# Weighing mutations in a nanobody against a glyoxalase-family protein

The starting design is a 116-residue nanobody that lays its third binding loop, CDR3, across the strands of its target, a glyoxalase/fosfomycin resistance/dioxygenase domain-containing protein. Every structure here is modelled, and every verdict on binding is a prediction rather than a measurement.

Target sequence: MDFSFIAGFGPIGTVDSTSHDFWAGALGIPFEEAAPRYFHTEEVAGARAFAIWPLDQAAEATFGTPEWPADRPVPQAWIEFDVASPEAVAPAVEELRAKGLEILVEAHEEPWGQTTSRLQSPEGLLVGVSHTPWMHEPG

Starting design: QLQLVESGGGLVQAGGSLRLSCTASGSIYLMGWFRQGPGKEREFVAVIRWSKGNTYYVDSVKGRFTISRDNAKNTLYLQMNSLKSEDTAVYYCAARTPFPNPYMYWGKGTRVTVSS

In silico complex, binder last:
Amino acid sequence: MDFSFIAGFGPIGTVDSTSHDFWAGALGIPFEEAAPRYFHTEEVAGARAFAIWPLDQAAEATFGTPEWPADRPVPQAWIEFDVASPEAVAPAVEELRAKGLEILVEAHEEPWGQTTSRLQSPEGLLVGVSHTPWMHEPG
Amino acid sequence: QLQLVESGGGLVQAGGSLRLSCTASGSIYLMGWFRQGPGKEREFVAVIRWSKGNTYYVDSVKGRFTISRDNAKNTLYLQMNSLKSEDTAVYYCAARTPFPNPYMYWGKGTRVTVSS
Repeated sequence: MDFSFIAGFGPIGTVDSTSHDFWAGALGIPFEEAAPRYFHTEEVAGARAFAIWPLDQAAEATFGTPEWPADRPVPQAWIEFDVASPEAVAPAVEELRAKGLEILVEAHEEPWGQTTSRLQSPEGLLVGVSHTPWMHEPG
Repeated sequence: QLQLVESGGGLVQAGGSLRLSCTASGSIYLMGWFRQGPGKEREFVAVIRWSKGNTYYVDSVKGRFTISRDNAKNTLYLQMNSLKSEDTAVYYCAARTPFPNPYMYWGKGTRVTVSS
């Protein structure tokens, strides 16, 4: 599979203000609160986005429940890689599965036209393989 | 908490036009329109990436509907031209948080009825 860019990167945040106090307060990263306790910016170069994603919201997006499963590593960070087209996401997932990796979220299209999938790295990171249409400039 | 308030729905003759508005109470990443016709599932209509202005439309409305925004008024618009009876629906303004978090905010909807 070929990645076009890093769509996003950031910490999996605490449910209290501790993560925000560090990343926004101490480091001075200019977040906006895009949803309750979800802090996001596009003003930090190197990836299309940087965000503090609360663990309960990441668990909901991954497993459909706010509790991270007790038998899985708790992620400290998330990273998302975009592929060149929506049609490339499902083959990428099947390539990963053929290598023996566990897929946590199967390739699927969301209502806004984004195609997403998720797995967990050996380090415990929450990893996405996606196509986010509005991040790809159509020529 | 982002609040969305739609307006501009009404009764219109087939072939006519209507403009919907939606005012947002805070910062916007991605904002758009969904609709739910009688006996149907809610379906995507159009979206705009607020800061960049990129747009995307469902095929059935391309060339007839135009999504736009007024940044100064924090207001989203949907200009609907060449309306058809199949466009009859409750239209919902929606805002999505930035990727990867799938959180969404919804308006209460505004009704559009297209009569022959």

Numbering is sequential along each chain rather than by an antibody scheme, and residues are the binder's unless called the target's. Phe34, Phe44, Val47, Ala94, Arg96 and Met104 surround target Trp112, while Leu30 meets target Trp134. Phe99 and Pro100 rest on the strands, and Arg49 pairs with target Glu42. Each variant is built on, and compared with, the best design so far: the incumbent.

## Tyr29Leu and Ala94Trp

What do Tyr29Leu and Ala94Trp do to binding strength? It is predicted to decrease. Tyr29 in CDR1 originally touches target His40, and Ala94 touches target Trp112, but the variant cannot be placed reliably. A tryptophan may overcrowd the pocket around target Trp112, though either mutation could be responsible.

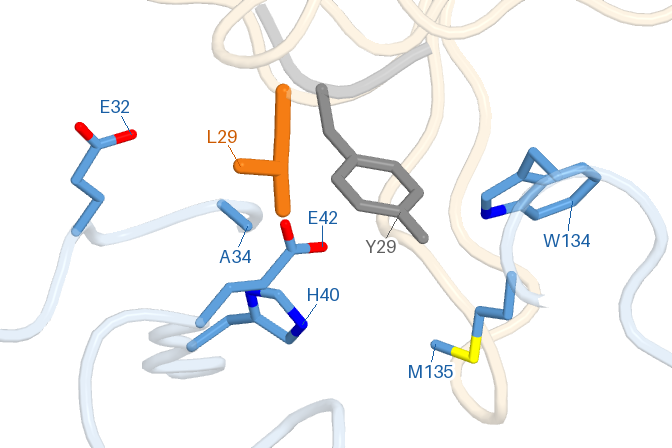
Tyr29Leu near target His40, Glu42 and Trp134, with the old side chain gray, the new one orange and target residues blue. Here and below, any dashes link polar atoms that lie close in one sampled model; the discussion ignores those that don't recur across predictions.

## Leu30Met and Thr97Glu

How does a variant with Leu30Met and Thr97Glu fare against the incumbent? About equally in the model, so neither is kept. Methionine preserves the nonpolar contact with target Trp134. Glu97 still touches target Ala35 but leaves target Tyr38, while nearby Phe99 and Asn101 gain contacts with target tryptophans, perhaps offsetting the losses.

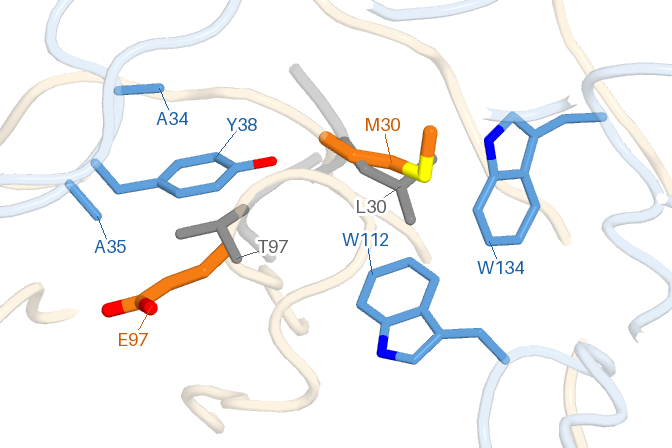
Thr97Glu and Leu30Met with target Ala35, Tyr38 and Trp134.

## Asn54Gly

Would Asn54Gly count as affinity maturation? No, predicted affinity stays about flat, and the incumbent stands. Asn54 in CDR2 only grazes target Trp134, and glycine makes no lasting contact, so little changes at this interface.

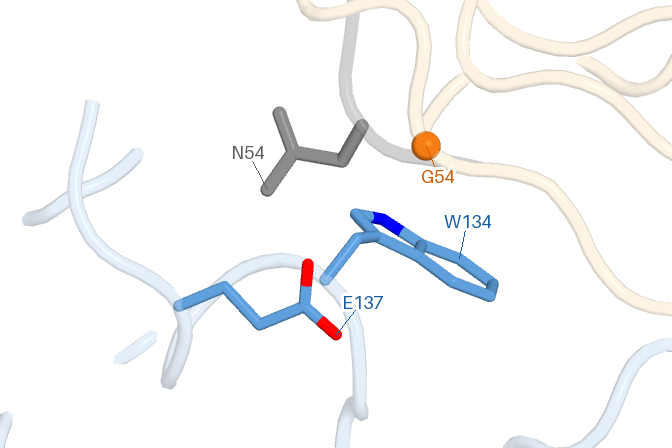
Asn54Gly beside target Trp134 and Glu137.

## Ala94Met, Thr97Leu and Asn101Glu

If we introduce Ala94Met, Thr97Leu and Asn101Glu, should we expect improvement? No, expect a decline. The original residues touch target Trp112, Ala35, Tyr38 and Trp53, and Asn101 hydrogen-bonds to target Gln57. The variant has no dependable bound arrangement, so its contacts cannot tell us which mutation hurts.

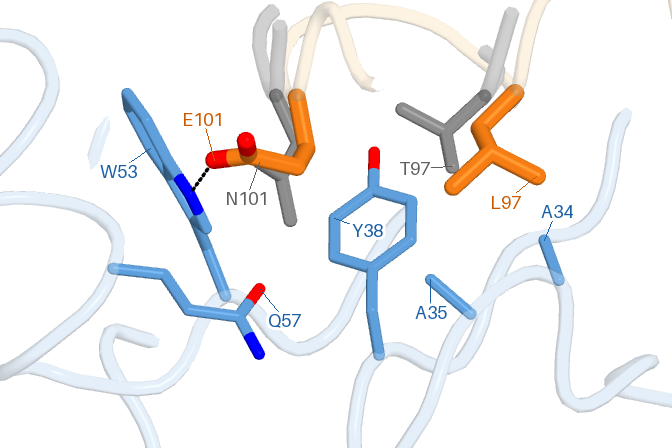
Asn101Glu and Thr97Leu with target Tyr38, Trp53 and Gln57.

## Tyr29Asn, Leu30Lys and Arg96Leu

Does a variant with Tyr29Asn, Leu30Lys and Arg96Leu gain or lose affinity? It is predicted to lose affinity, and its placement is uncertain. Leucine cannot reproduce Arg96's salt bridge to target Glu110 or its hydrogen bond to target Gln114. Polar replacements may also be poorer partners for the rings of target His40 and Trp134.

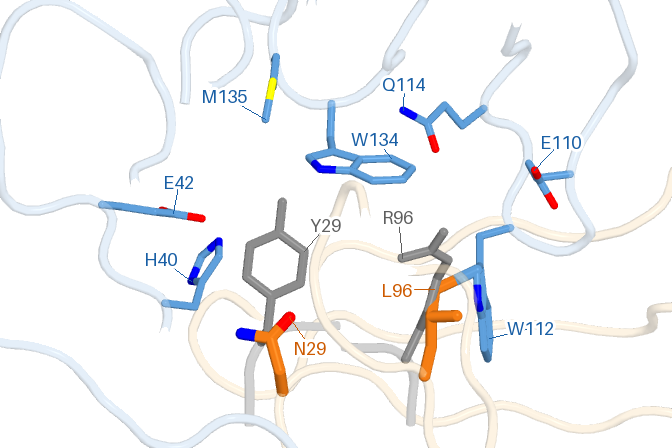
Arg96Leu and Tyr29Asn with target His40, Glu110, Trp112 and Gln114.

## Pro98Gly and Met104Glu

With Pro98Gly and Met104Glu, is binding likely to hold, rise or fall? A large rise is predicted, and this becomes the incumbent. Pro98 presses against target Ala34, Tyr38 and His40, whereas glycine hardly reaches that surface. Glu104 keeps methionine's contact with target Trp112 and adds a hydrogen bond to it.

Elsewhere, Thr97 and Ser51 gain hydrogen bonds, while Arg96 loses its links to target Glu110 and Gln114. Glycine may let CDR3 relax, and glutamate may secure the tryptophan, but their contributions cannot be separated.

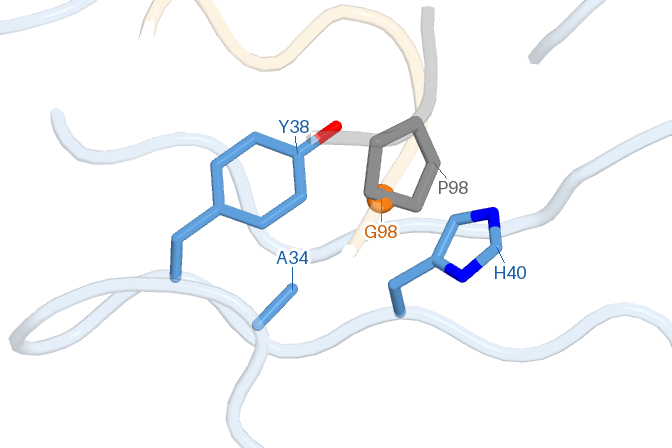
Pro98Gly against target Ala34, Tyr38 and His40.

## Arg49Ser, Ser51Lys and Tyr103Lys

How do Arg49Ser, Ser51Lys and Tyr103Lys affect binding strength? Computed strength increases, and all three carry forward. Arg49 pairs with target Glu42 but also sits near the like charge of target Arg48. Serine sheds both interactions and still touches target Trp134. Lys51 trades a hydrogen bond to target Glu42 for a salt bridge to target Glu43, and Lys103 largely gives up tyrosine's packing on target Ala35 and Pro36. The positive charge may be better placed at 51, although Lys52 now approaches target Arg48.

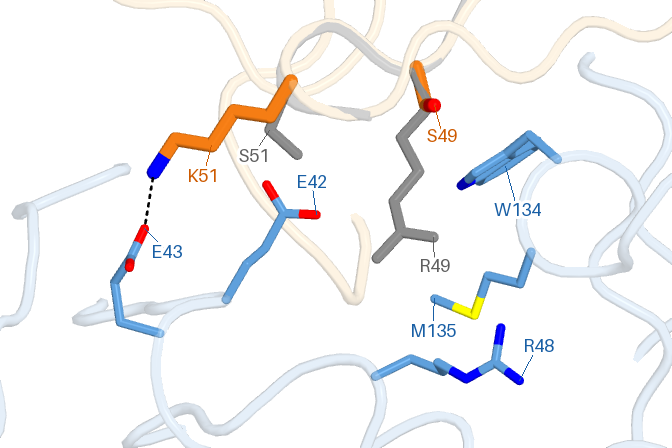
Arg49Ser and Ser51Lys with target Glu42, Glu43, Arg48 and Trp134.

## Tyr56Trp and Gly98Gln

How does a variant carrying Tyr56Trp and Gly98Gln compare with the incumbent? It is predicted to fare far worse. Either aromatic residue at 56 rests on target Pro133. Gln98 adds contacts with target Ala35, Tyr38 and Gln57, yet Tyr29 and Ser49 lose their packing against target Trp134. A side chain at 98 may shift the binder away from more valuable contacts.

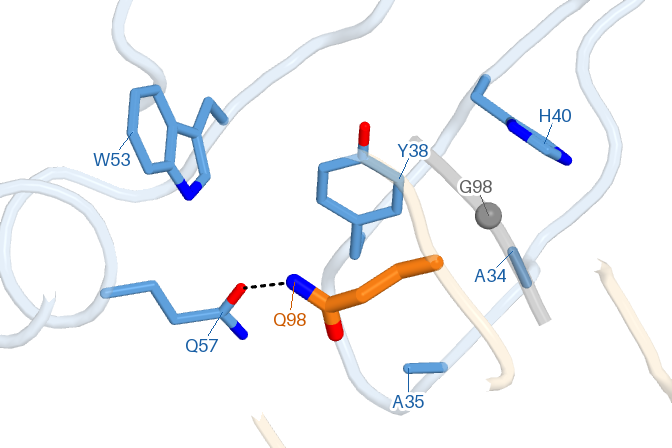
Gly98Gln among target Ala35, Tyr38 and Gln57.

## Ala95Ser

Is Ala95Ser an affinity-maturing mutation? No, it erodes predicted affinity. At the base of CDR3, both residues merely brush target Trp112. The cost may be indirect, since Tyr29 loses packing against target Trp134 and Pro100 loses its backbone hydrogen bond to target Tyr38.

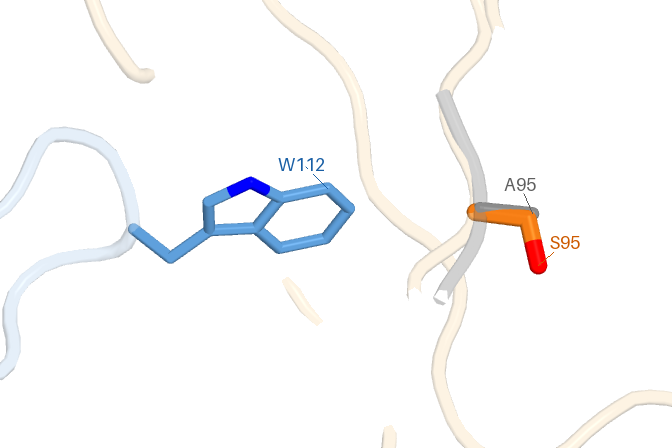
Ala95Ser beside target Trp112.

## Ser49Arg and Glu104Met

Should we expect Ser49Arg and Glu104Met to improve the binder? No, expect a steep decline from restoring these starting residues. Arg49 regains target Glu42, but Lys51 loses its salt bridge to target Glu43, and Asn54 its hydrogen bond to target Trp134. Met104 lies against target Pro111 and Trp112 without glutamate's hydrogen bond. Both mutations may contribute.

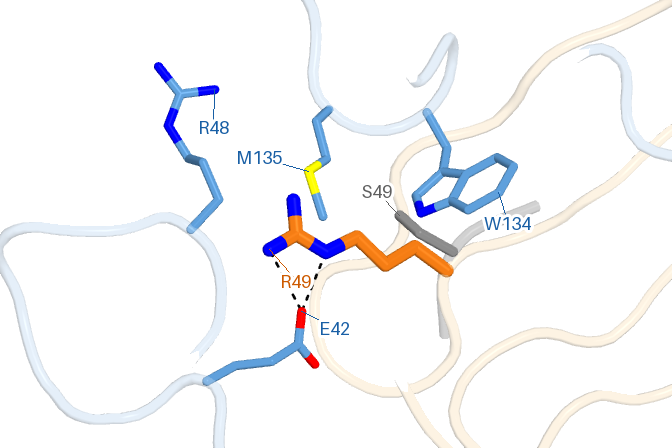
Ser49Arg with target Glu42, Arg48 and Trp134.

## Asn54Gly on the current incumbent

Does Asn54Gly gain or lose affinity in this setting? It gains predicted affinity and is kept. Asn54 here hydrogen-bonds to the backbone of target Trp134, while glycine only skims that residue and target Glu137 to Gly139. However, Lys52 no longer sits near target Arg48. Glycine may let CDR2 escape a repulsion that arose after the start, which would explain why the same mutation made little difference earlier.

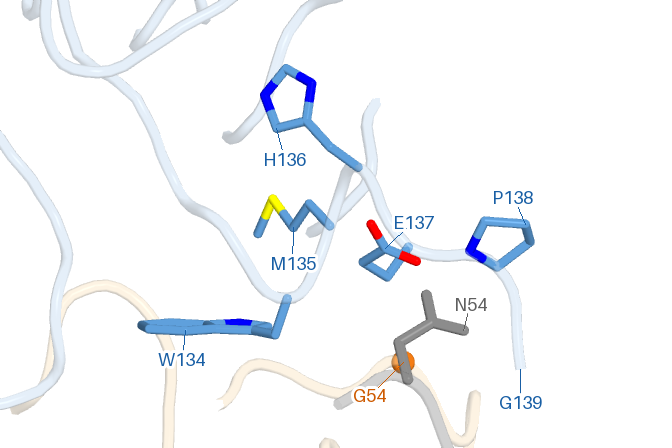
Asn54Gly alongside target Trp134 through Gly139.

## Thr97Arg and Phe99Val

Is a variant with Thr97Arg and Phe99Val expected to keep, gain or lose binding? It is expected to lose binding. Arg97 moves a hydrogen bond from the backbone of target Ala34 to that of target Glu33. Val99 retains a backbone bond to target Tyr38 but loses phenylalanine's packing against target Ala7, Ala49, Trp78, Glu80, Trp134 and Met135. Valine is probably too short for this pocket, though it is not tested alone.

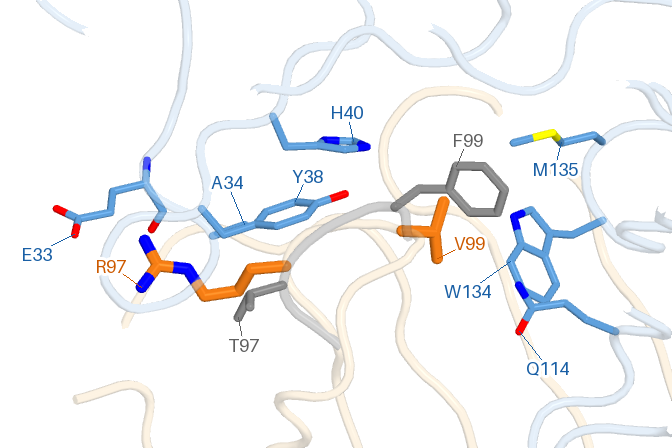
Phe99Val and Thr97Arg with target Glu33, Ala34, Tyr38 and Trp134.

## Ser27Tyr

What is the impact of Ser27Tyr on binding strength? Predicted strength is about the same, so serine stays. Serine scarcely reaches target Glu32, whereas tyrosine lies against it and hydrogen-bonds to target His40. Meanwhile Tyr29 loses packing against target Trp134, which may cancel the benefit.

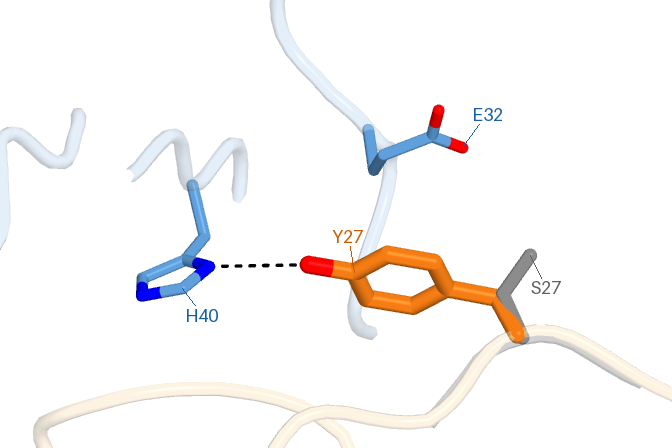
Ser27Tyr with target Glu32 and His40.

## Leu30Tyr, Ser49Lys and Lys51Asn

How does the binder fare with Leu30Tyr, Ser49Lys and Lys51Asn? Far worse than the incumbent, by prediction. Tyr30 adds hydrogen bonds to target Glu42 and Trp134, and Lys49 pairs with that glutamate. But Asn51 replaces salt bridges to target Glu32 and Glu43 with a hydrogen bond to the former, and Tyr29 loses hold of target Trp134. This again suggests that positive charge suits 51 better than 49.

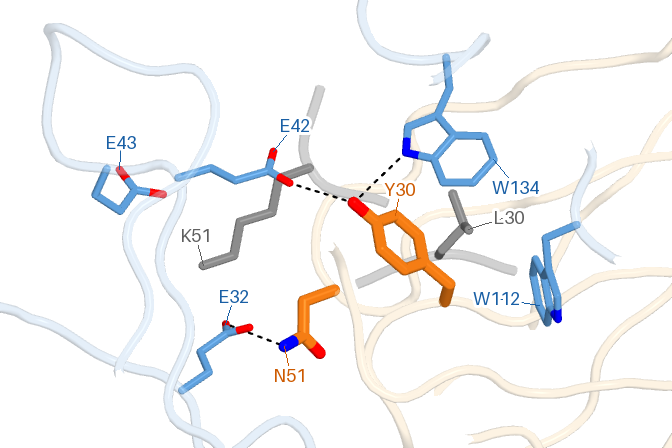
Leu30Tyr and Lys51Asn with target Glu32, Glu42, Glu43 and Trp134.

## Ser27Asn and Gly32Gln

Would Ser27Asn and Gly32Gln mature affinity? No, computed affinity drops sharply. Position 27 remains at the fringe of target Glu32. Unlike glycine, Gln32 presses on target Trp112 and bonds to its backbone, but Phe34, Phe44 and Val47 all lose that tryptophan. Glutamine probably takes up room the ring needs to reach the nonpolar framework.

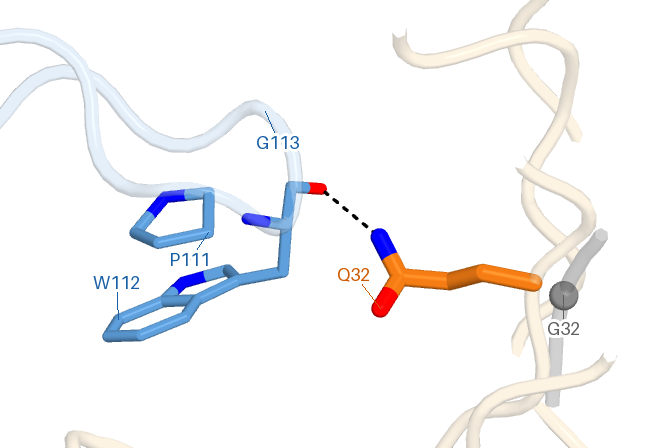
Gly32Gln with target Pro111, Trp112 and Gly113.

## What this target wants

The best design carries Arg49Ser, Ser51Lys, Asn54Gly, Pro98Gly, Tyr103Lys and Met104Glu. It is predicted to bind far better than the start, with a confidently modelled interface.

Final design: QLQLVESGGGLVQAGGSLRLSCTASGSIYLMGWFRQGPGKEREFVAVISWKKGGTYYVDSVKGRFTISRDNAKNTLYLQMNSLKSEDTAVYYCAARTGFPNPKEYWGKGTRVTVSS

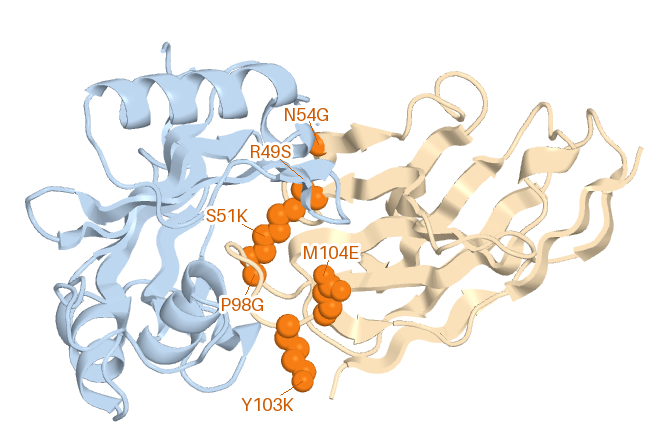
The final complex, with the target pale blue, the binder pale orange and side chains that differ from the start as orange spheres.

The predictions favor a binder that holds both target Trp112 and Trp134. The first suits a nonpolar cradle of Phe34, Phe44 and Val47, with small residues at 32 and 94 and a hydrogen-bonding glutamate at 104. The second rests against Tyr29, Leu30 and Ser49. On the target's strands, the models favor a large aromatic at 99 beside Pro100, and near its glutamates, lysine at 51. They also prefer glycine at 98 and, alongside the other retained mutations, at 54.

The predictions argue against bulk at 32, 94 or 98, positive charge at 49, serine at 95 and a short side chain at 99, although most of this is inferred from combined mutations. A new contact is no guarantee of gain when it costs packing against either tryptophan.